Side-chain replacements in a minibinder against a Chloracidobacterium histidine kinase

The target is a histidine kinase from Chloracidobacterium, possibly a single domain of it: MLKQRRTLRNMSLERIIRDWKVRHLEPSRPVIVAPETSLAETIKAMMAERAGYAFVGEEGRLLGIVTERDYLLKVIGLGVSYDAPAKSVMTPNPTVIHEDATIVEAMRLMDAGNYRHLPVLDTDGGILGVISTRHIISFIVEHFPQDVVNLPPKLDQKSLTVEGG

The starting design is a minibinder of 79 residues: MTQREALIEVYREVRRALLETGSPVAAADVAEDGLRRLMYQFPDDDFSDLNKLFILYKAIRKMGEEEARKAIAEFGESL

Predicted structure:
């Protein structure tokens, strides 16, 4: 870590964002439930991790995603029972990013789709983790503390003030 | 606290938001925030009253202020 931090101090932010891969962000462990996990247990898992989502996975493979919006629209709005399985309301085949994608690609995808969290997959399609906009900003700040003068104020403020957790 | 009691508190928050801002959109945002809180708080409970709040949330965003005030009051009376 210390050697890598000194190397990063000698590089421009543009080079790091262009050249570094999603795997270098060290994606976080995601909230994952099985397809047959009840919606009651799914939302408890989301609450325990303070996450607004749960991935639906089986044997290391990503099948879908359940979000707070799915609970609002499908569970509460349509009266689906909390005993029903997560697969019954999930969005199948969610937008993902691969570990070999660049940080720029991740940022563009999150911005274009208004995604706050992206599943990260390995080259075999297995779940590696999750990244968030806060995660990317925190990574940049950690490696370019007070010397990062080109960050947009909104992005920097979001990293420091808006998203806890 | 019961789900009904928590819904009454959300109702009061929604009503206050409309009275203070005059904005049905602002009141709808408060209703959504309440729904998100309550869905975590009572995961094993019957959702029929939460569905009423969801219907209110979806409807008032498109209403004028006076129509929204009436809809919020009717929701409160239904609890």
């Amino acid at each position: 870590m210390l050697k890598q931090r000194r190397t990063l101090r000698n590089m421009s932010l543009e080079r790091i964002i262009r050249d570094w891969k999603v795997r270098h962000l060290e994606p976080s462990r995601p909230v994952i439930v099985a397809p047959e996990t009840s919606l009651a247990e799914t939302i408890k898992a989301m609450m325990a991790e303070r996450a607004g989502y749960a991935f639906v996975g089986e044997e290391g493979r990503l099948l879908g995603i359940v979000t707070e919006r799915d609970y609002l629209l499908k569970v509460i709005g349509l009266g689906v029972s909390y005993d029903a399985p997560a697969k019954s309301v999930m969005t199948p085949n969610p937008t993902v990013i691969h570990e070999d994608a660049t940080i720029v690609e991740a940022m563009r995808l999150m911005d274009a789709g208004n995604y706050r969290h992206l599943p990260v997959l390995d080259t075999d399609g297995g779940i590696l983790g999750v990244i968030s906009t806060r995660h990317i900003i925190s990574f940049i700040v950690e490696h370019f503390p007070q010397d990062v003068v080109n960050l947009p104020p909104k992005l920097d403020q979001k990293s420091l003030t808006v998203e806890g957790g | 606290m019961t789900q009904r009691e928590a819904l009454i508190e959300v109702y009061r928050e929604v009503r206050r938001a409309l009275l203070e801002t005059g904005s049905p959109v602002a009141a709808a945002d408060v209703a959504e925030d309440g729904l998100r809180r309550l869905m975590y708080q009572f995961p094993d409970d019957d959702f029929s009253d939460l569905n009423k709040l969801f219907i209110l949330y979806k409807a008032i965003r498109k209403m004028g202020e006076e129509e929204a005030r009436k809809a919020i009051a009717e929701f409160g009376e239904s609890l």

The site on the target is mostly helical. It offers the nonpolar side chains of I43, M46, M47, L72, L73 and I76 and the rings of Y71 and Y82, along with the charges of E41, K44 and E68. The binder meets it with helix 2, helix 3 and the loop between them.

All structures and outcomes here are computed rather than measured, each effect resting on an assessment of the predicted interface. Every design is made from, and compared with, the best one so far, called the reference.

Design 1. The binder receives R36L, Y40F, D44L and F54N. R36 and D44 form salt bridges with target E68 and K44, respectively. Y40 lies against target I43, M46 and M47 and hydrogen-bonds to E68, while binder F54 covers target L72, L73, I76 and G77. The set seems to diminish predicted affinity, and no reliable binding position emerges. Losing three polar links and a large nonpolar contact may explain this, but no single replacement can be blamed.

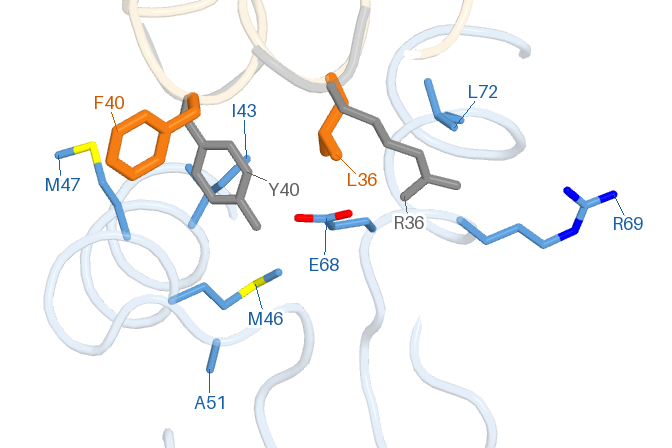
Binder Y40F and R36L are overlaid on the reference pose, old side chains gray and new ones orange, with target I43, M46, M47, E68 and L72 in blue. The close-ups each come from a single predicted structure, whose polar contacts are dashed; the text follows the consensus of the predictions, so the two can differ.

Design 2. The replacements are F47D, N51R, R61K and I72F. Binder F47 rests on target V75 and Y82, and N51 hydrogen-bonds to the backbone of target I76; binder R61 and I72 make no consistent contact. Against the reference, the set is predicted to give a poorer binder. Its placement is uncertain, perhaps because two new charges face a largely nonpolar surface.

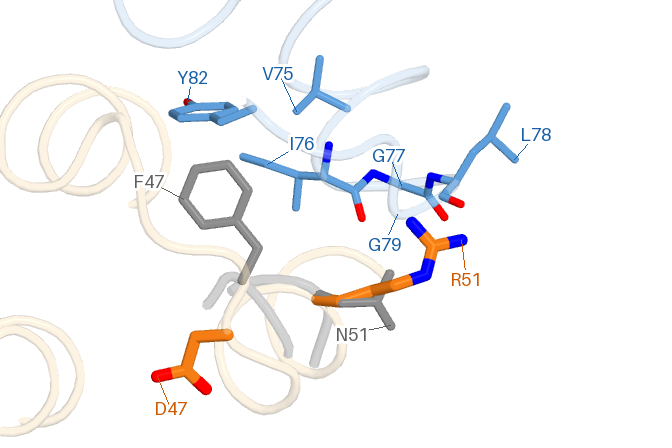
Binder N51R and F47D are overlaid on the reference pose beside target V75, I76, G77 and Y82.

Design 3. L18F enlarges a residue in binder helix 1 that has no lasting contact with the target. In the prediction, it likely ties with the reference on binding. The new ring does not engage the target either, which probably explains the tie. The starting design remains the reference.

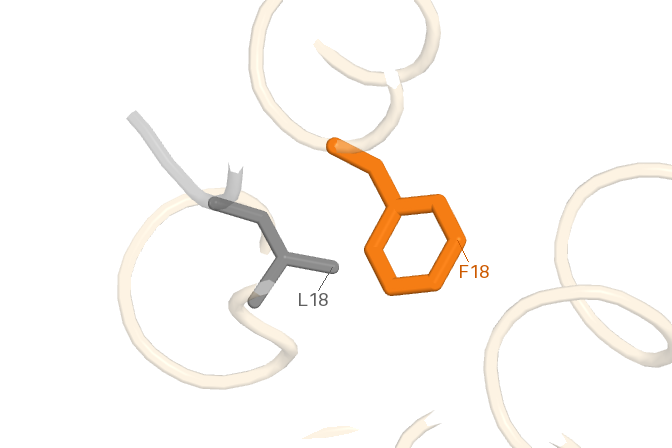
Binder L18F is shown with no target residue near enough to draw.

Design 4. The binder receives L35I, M39N, Y40W and D44Q. L35 touches target L72 and I76, and M39 sits among target I43, Y71 and I76. Binder Y40 and D44 make the polar links to target E68 and K44. The expected effect on affinity is detrimental, and the complex cannot be modelled with confidence. A polar asparagine among nonpolar neighbors, a bulky tryptophan and a missing salt bridge are all plausible causes.

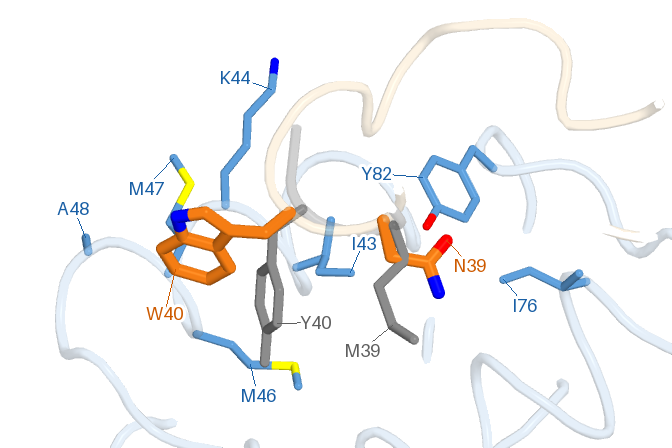
Binder M39N and Y40W are overlaid on the reference pose beside target I43, M46, M47, I76 and Y82.

Design 5. L35I is combined with P43I, N51G and F54V. Binder P43 leans on target K44, while binder L35, N51 and F54 all meet the target stretch from L72 to G77. The combination seems to lower computed affinity, leaving no dependable pose. Valine may cover too little surface, and removing a loop proline while adding a helical glycine may loosen the backbone.

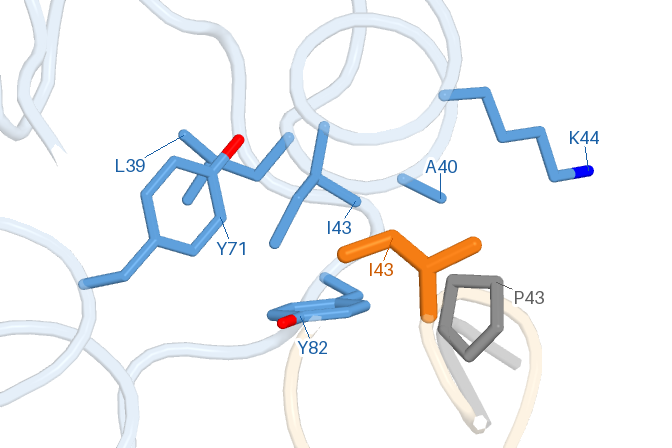
Binder P43I is overlaid on the reference pose beside target A40, I43, K44 and Y82.

Design 6. The replacements are F47D, N51R, F54R and S78E. The first three alter the face of binder helix 3 that meets target L72, V75, I76 and Y82; binder S78 has no regular partner. A poorer binder than the reference is predicted, with no settled position on the target. The likely cost is burying three charges against nonpolar side chains.

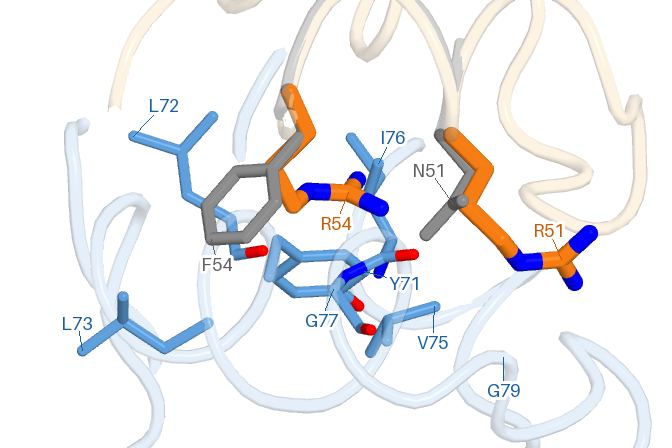
Binder F54R and N51R are overlaid on the reference pose beside target L72, L73, I76 and G77.

Design 7. The binder receives L18F, E32R, R36I and F47V. L18 makes no consistent contact, E32 grazes target L72, R36 pairs with target E68, and F47 rests on target V75 and Y82. Against the reference, this design likely wins on predicted binding by a wide margin. R32 now lies against target L72, I36 contacts target E68 without a salt bridge, and V47 keeps both of the ring's partners, though binder M39 leaves target I43. The long arginine may help by covering target L72, but this design cannot divide the credit. It becomes the reference, carrying all four replacements forward.

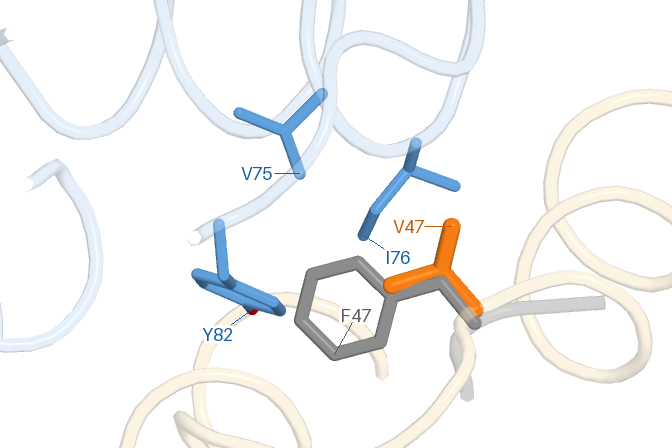
Binder F47V is shown with target V75, I76 and Y82.

Design 8. L35F is combined with the loop replacements F42M, P43V and D44I. Binder L35 touches target L72 and I76, F42 brushes target Y82, and P43 and D44 both engage target K44. The computed effect on affinity is strongly detrimental, and no trustworthy complex results. Crowding at binder position 35, a reshaped loop or the lost salt bridge could each contribute.

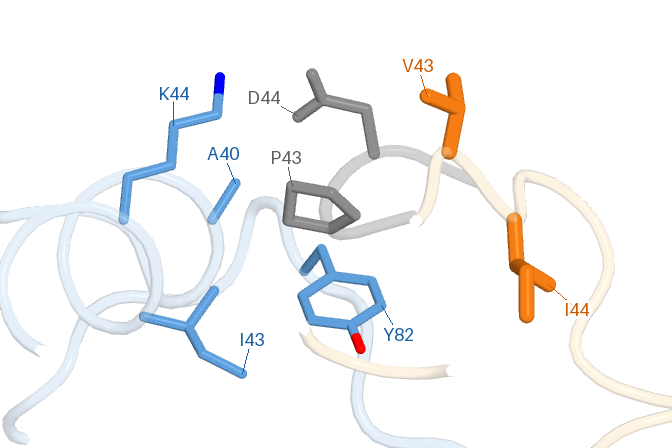
Binder P43V and D44I are overlaid on the reference pose beside target A40, I43, K44 and Y82.

Design 9. Y40L is made alone. This binder tyrosine nestles against target I43, M46, M47 and E68, and in the current reference it hydrogen-bonds to both E68 and the backbone of target A51. The replacement seems to diminish predicted affinity sharply, and the binder's placement becomes uncertain. Leucine is shorter and its side chain can form neither bond, which suggests that nonpolar character alone is insufficient here.

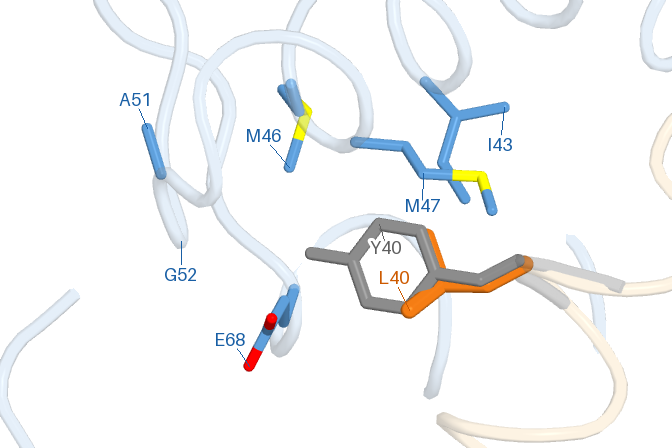
Binder Y40L is overlaid on the reference pose beside target I43, M46, M47, A51 and E68.

Design 10. R15E reverses a charge in binder helix 1, at a position with no lasting target contact. Against the reference, it is predicted to give a much better binder. E15 also stays off the target, but the interface shifts. Binder M39 and P43 gain contact with target I43, binder L35, M39 and F54 lose contact with target I76, and binder D44 approaches the like charge of target E41. These shifts do not clearly explain the gain, which might instead reflect overall charge or the binder's own fold. This design becomes the reference.

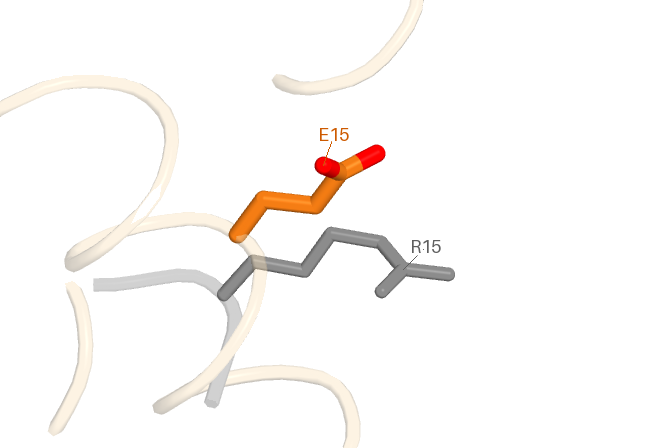
Binder R15E is shown with no target residue near enough to draw.

Design 11. F54Y adds a hydroxyl to the binder ring that covers target L72, L73 and G77. Against the reference, it likely loses heavily on modelled binding. Y54 keeps those partners and, like binder M39, reaches target I76. Elsewhere, binder Y40 loses target M46 and binder P43 loses target I43. The hydroxyl may be costly to bury, or may nudge the binder away from the other end of the site.

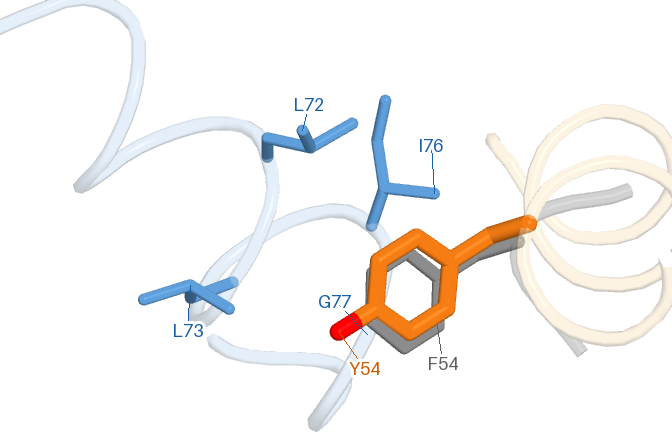
Binder F54Y is shown with target L72, L73, I76 and G77.

Design 12. P43Q replaces the binder's loop proline, which now touches target I43 and K44. The expected effect on affinity is severely detrimental, with no reliable pose to inspect. Proline probably both stiffens the turn and supplies a compact nonpolar contact, roles for which a flexible, polar glutamine is poorly suited.

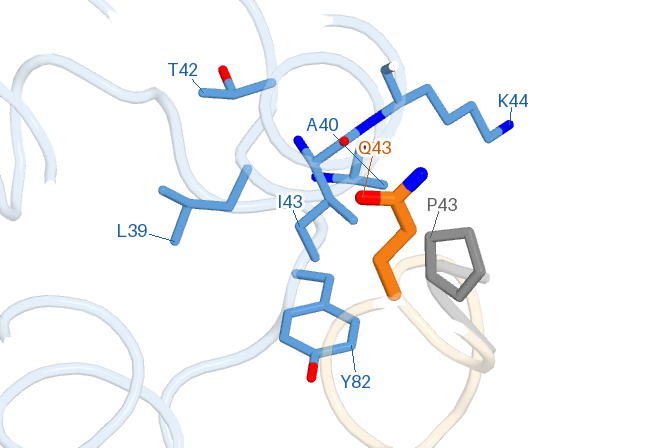
Binder P43Q is overlaid on the reference pose beside target A40, I43, K44 and Y82.

Design 13. F54T puts a small polar residue in place of the binder ring lying over target L72, L73 and G77. It seems to reduce computed affinity greatly, and the binding position is left in doubt. Taken with the tyrosine result, this suggests that the patch prefers a side chain that is both large and wholly nonpolar.

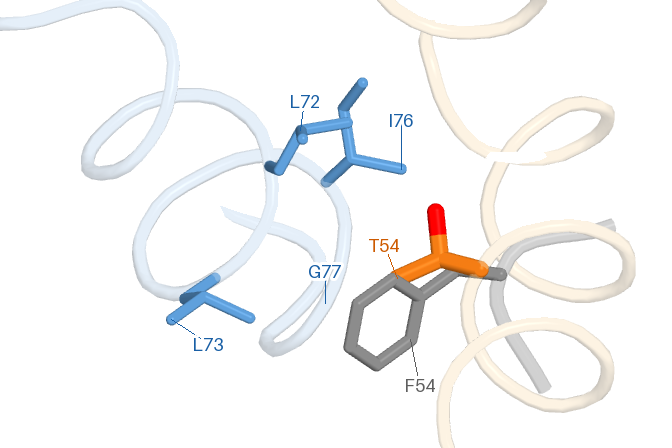
Binder F54T is shown with target L72, L73, I76 and G77.

Design 14. R32E restores the original glutamate where the binder's arginine lies against target L72. A far poorer binder than the reference is predicted. E32 still touches target L72, and binder L35 and F54 regain target I76, but binder P43 and V47 part from target I43 and G79, respectively. Arginine therefore appears to matter in its own right. Since the local contact survives, charge may be the reason, though the contacts do not establish it.

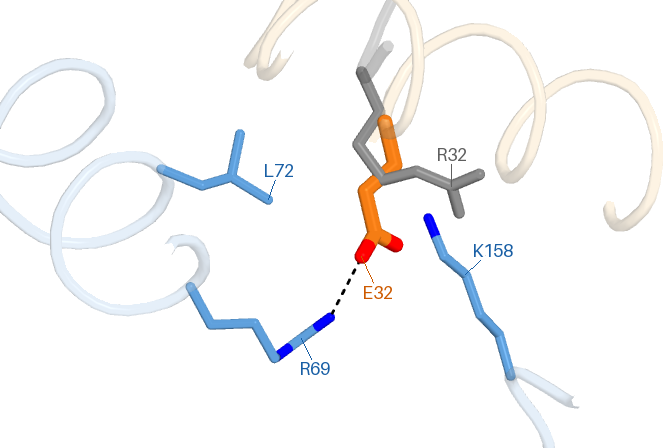
Binder R32E is shown with target R69, L72 and K158.

Design 15. R32E is combined with D33E, V47A and K52R. Binder R32 touches target L72, and V47 touches target G79 and Y82; binder D33 and K52 have no regular partners. The design likely loses to the reference on predicted binding, by a large margin. A47 contacts target I76 instead of valine's partners, and the other shifts resemble those of design 14. R32E could account for the loss by itself, so the alanine cannot be judged separately.

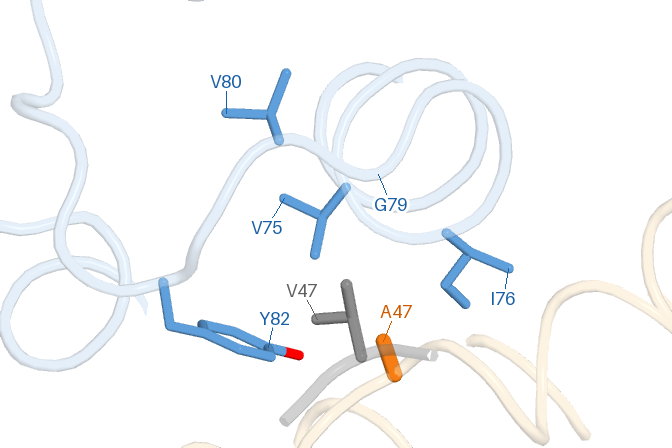
Binder V47A is shown with target V75, I76, G79 and Y82.

The best overall is design 10, which carries R15E, L18F, E32R, R36I and F47V. Its interface is modelled with confidence, and it is predicted to bind far better than the starting design.

Its sequence is: MTQREALIEVYREVERAFLETGSPVAAADVARDGLIRLMYQFPDDDVSDLNKLFILYKAIRKMGEEEARKAIAEFGESL

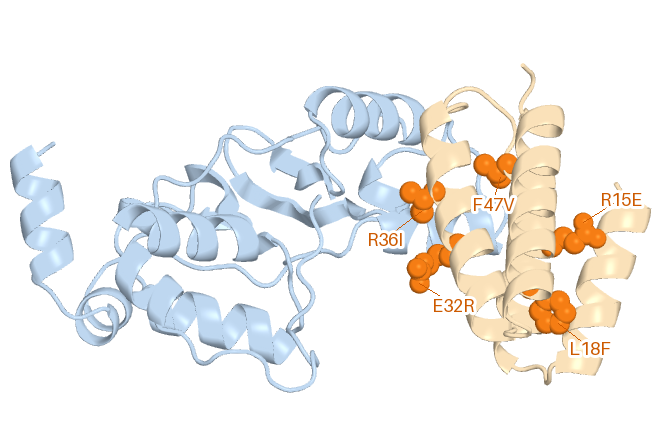
The whole final complex shows the target in pale blue and the binder in pale orange, with side chains that differ from the start as orange spheres.

For this target, the predictions favor a mostly nonpolar binder face anchored by two different aromatic residues. Binder position 40 suits tyrosine, which covers target I43, M46 and M47 while hydrogen-bonding to target E68 and the A51 backbone. Position 54 suits phenylalanine, over target L72, L73 and G77. Single replacements also support proline at binder position 43, arginine over glutamate at 32 and, away from the interface, glutamate over arginine at 15.

Binder L35, I36, M39, V47, L50 and Y57 complete the packing, while D44 pairs with target K44 and N51 bonds to the target backbone at I76 and G77; none of these is tested alone. The salt bridge from binder position 36 and the ring at 47 appear dispensable. The predictions disfavor leucine at 40, glutamine at 43 and small or polar residues at 54, even tyrosine, and, less certainly, new charges on the contact face of helix 3.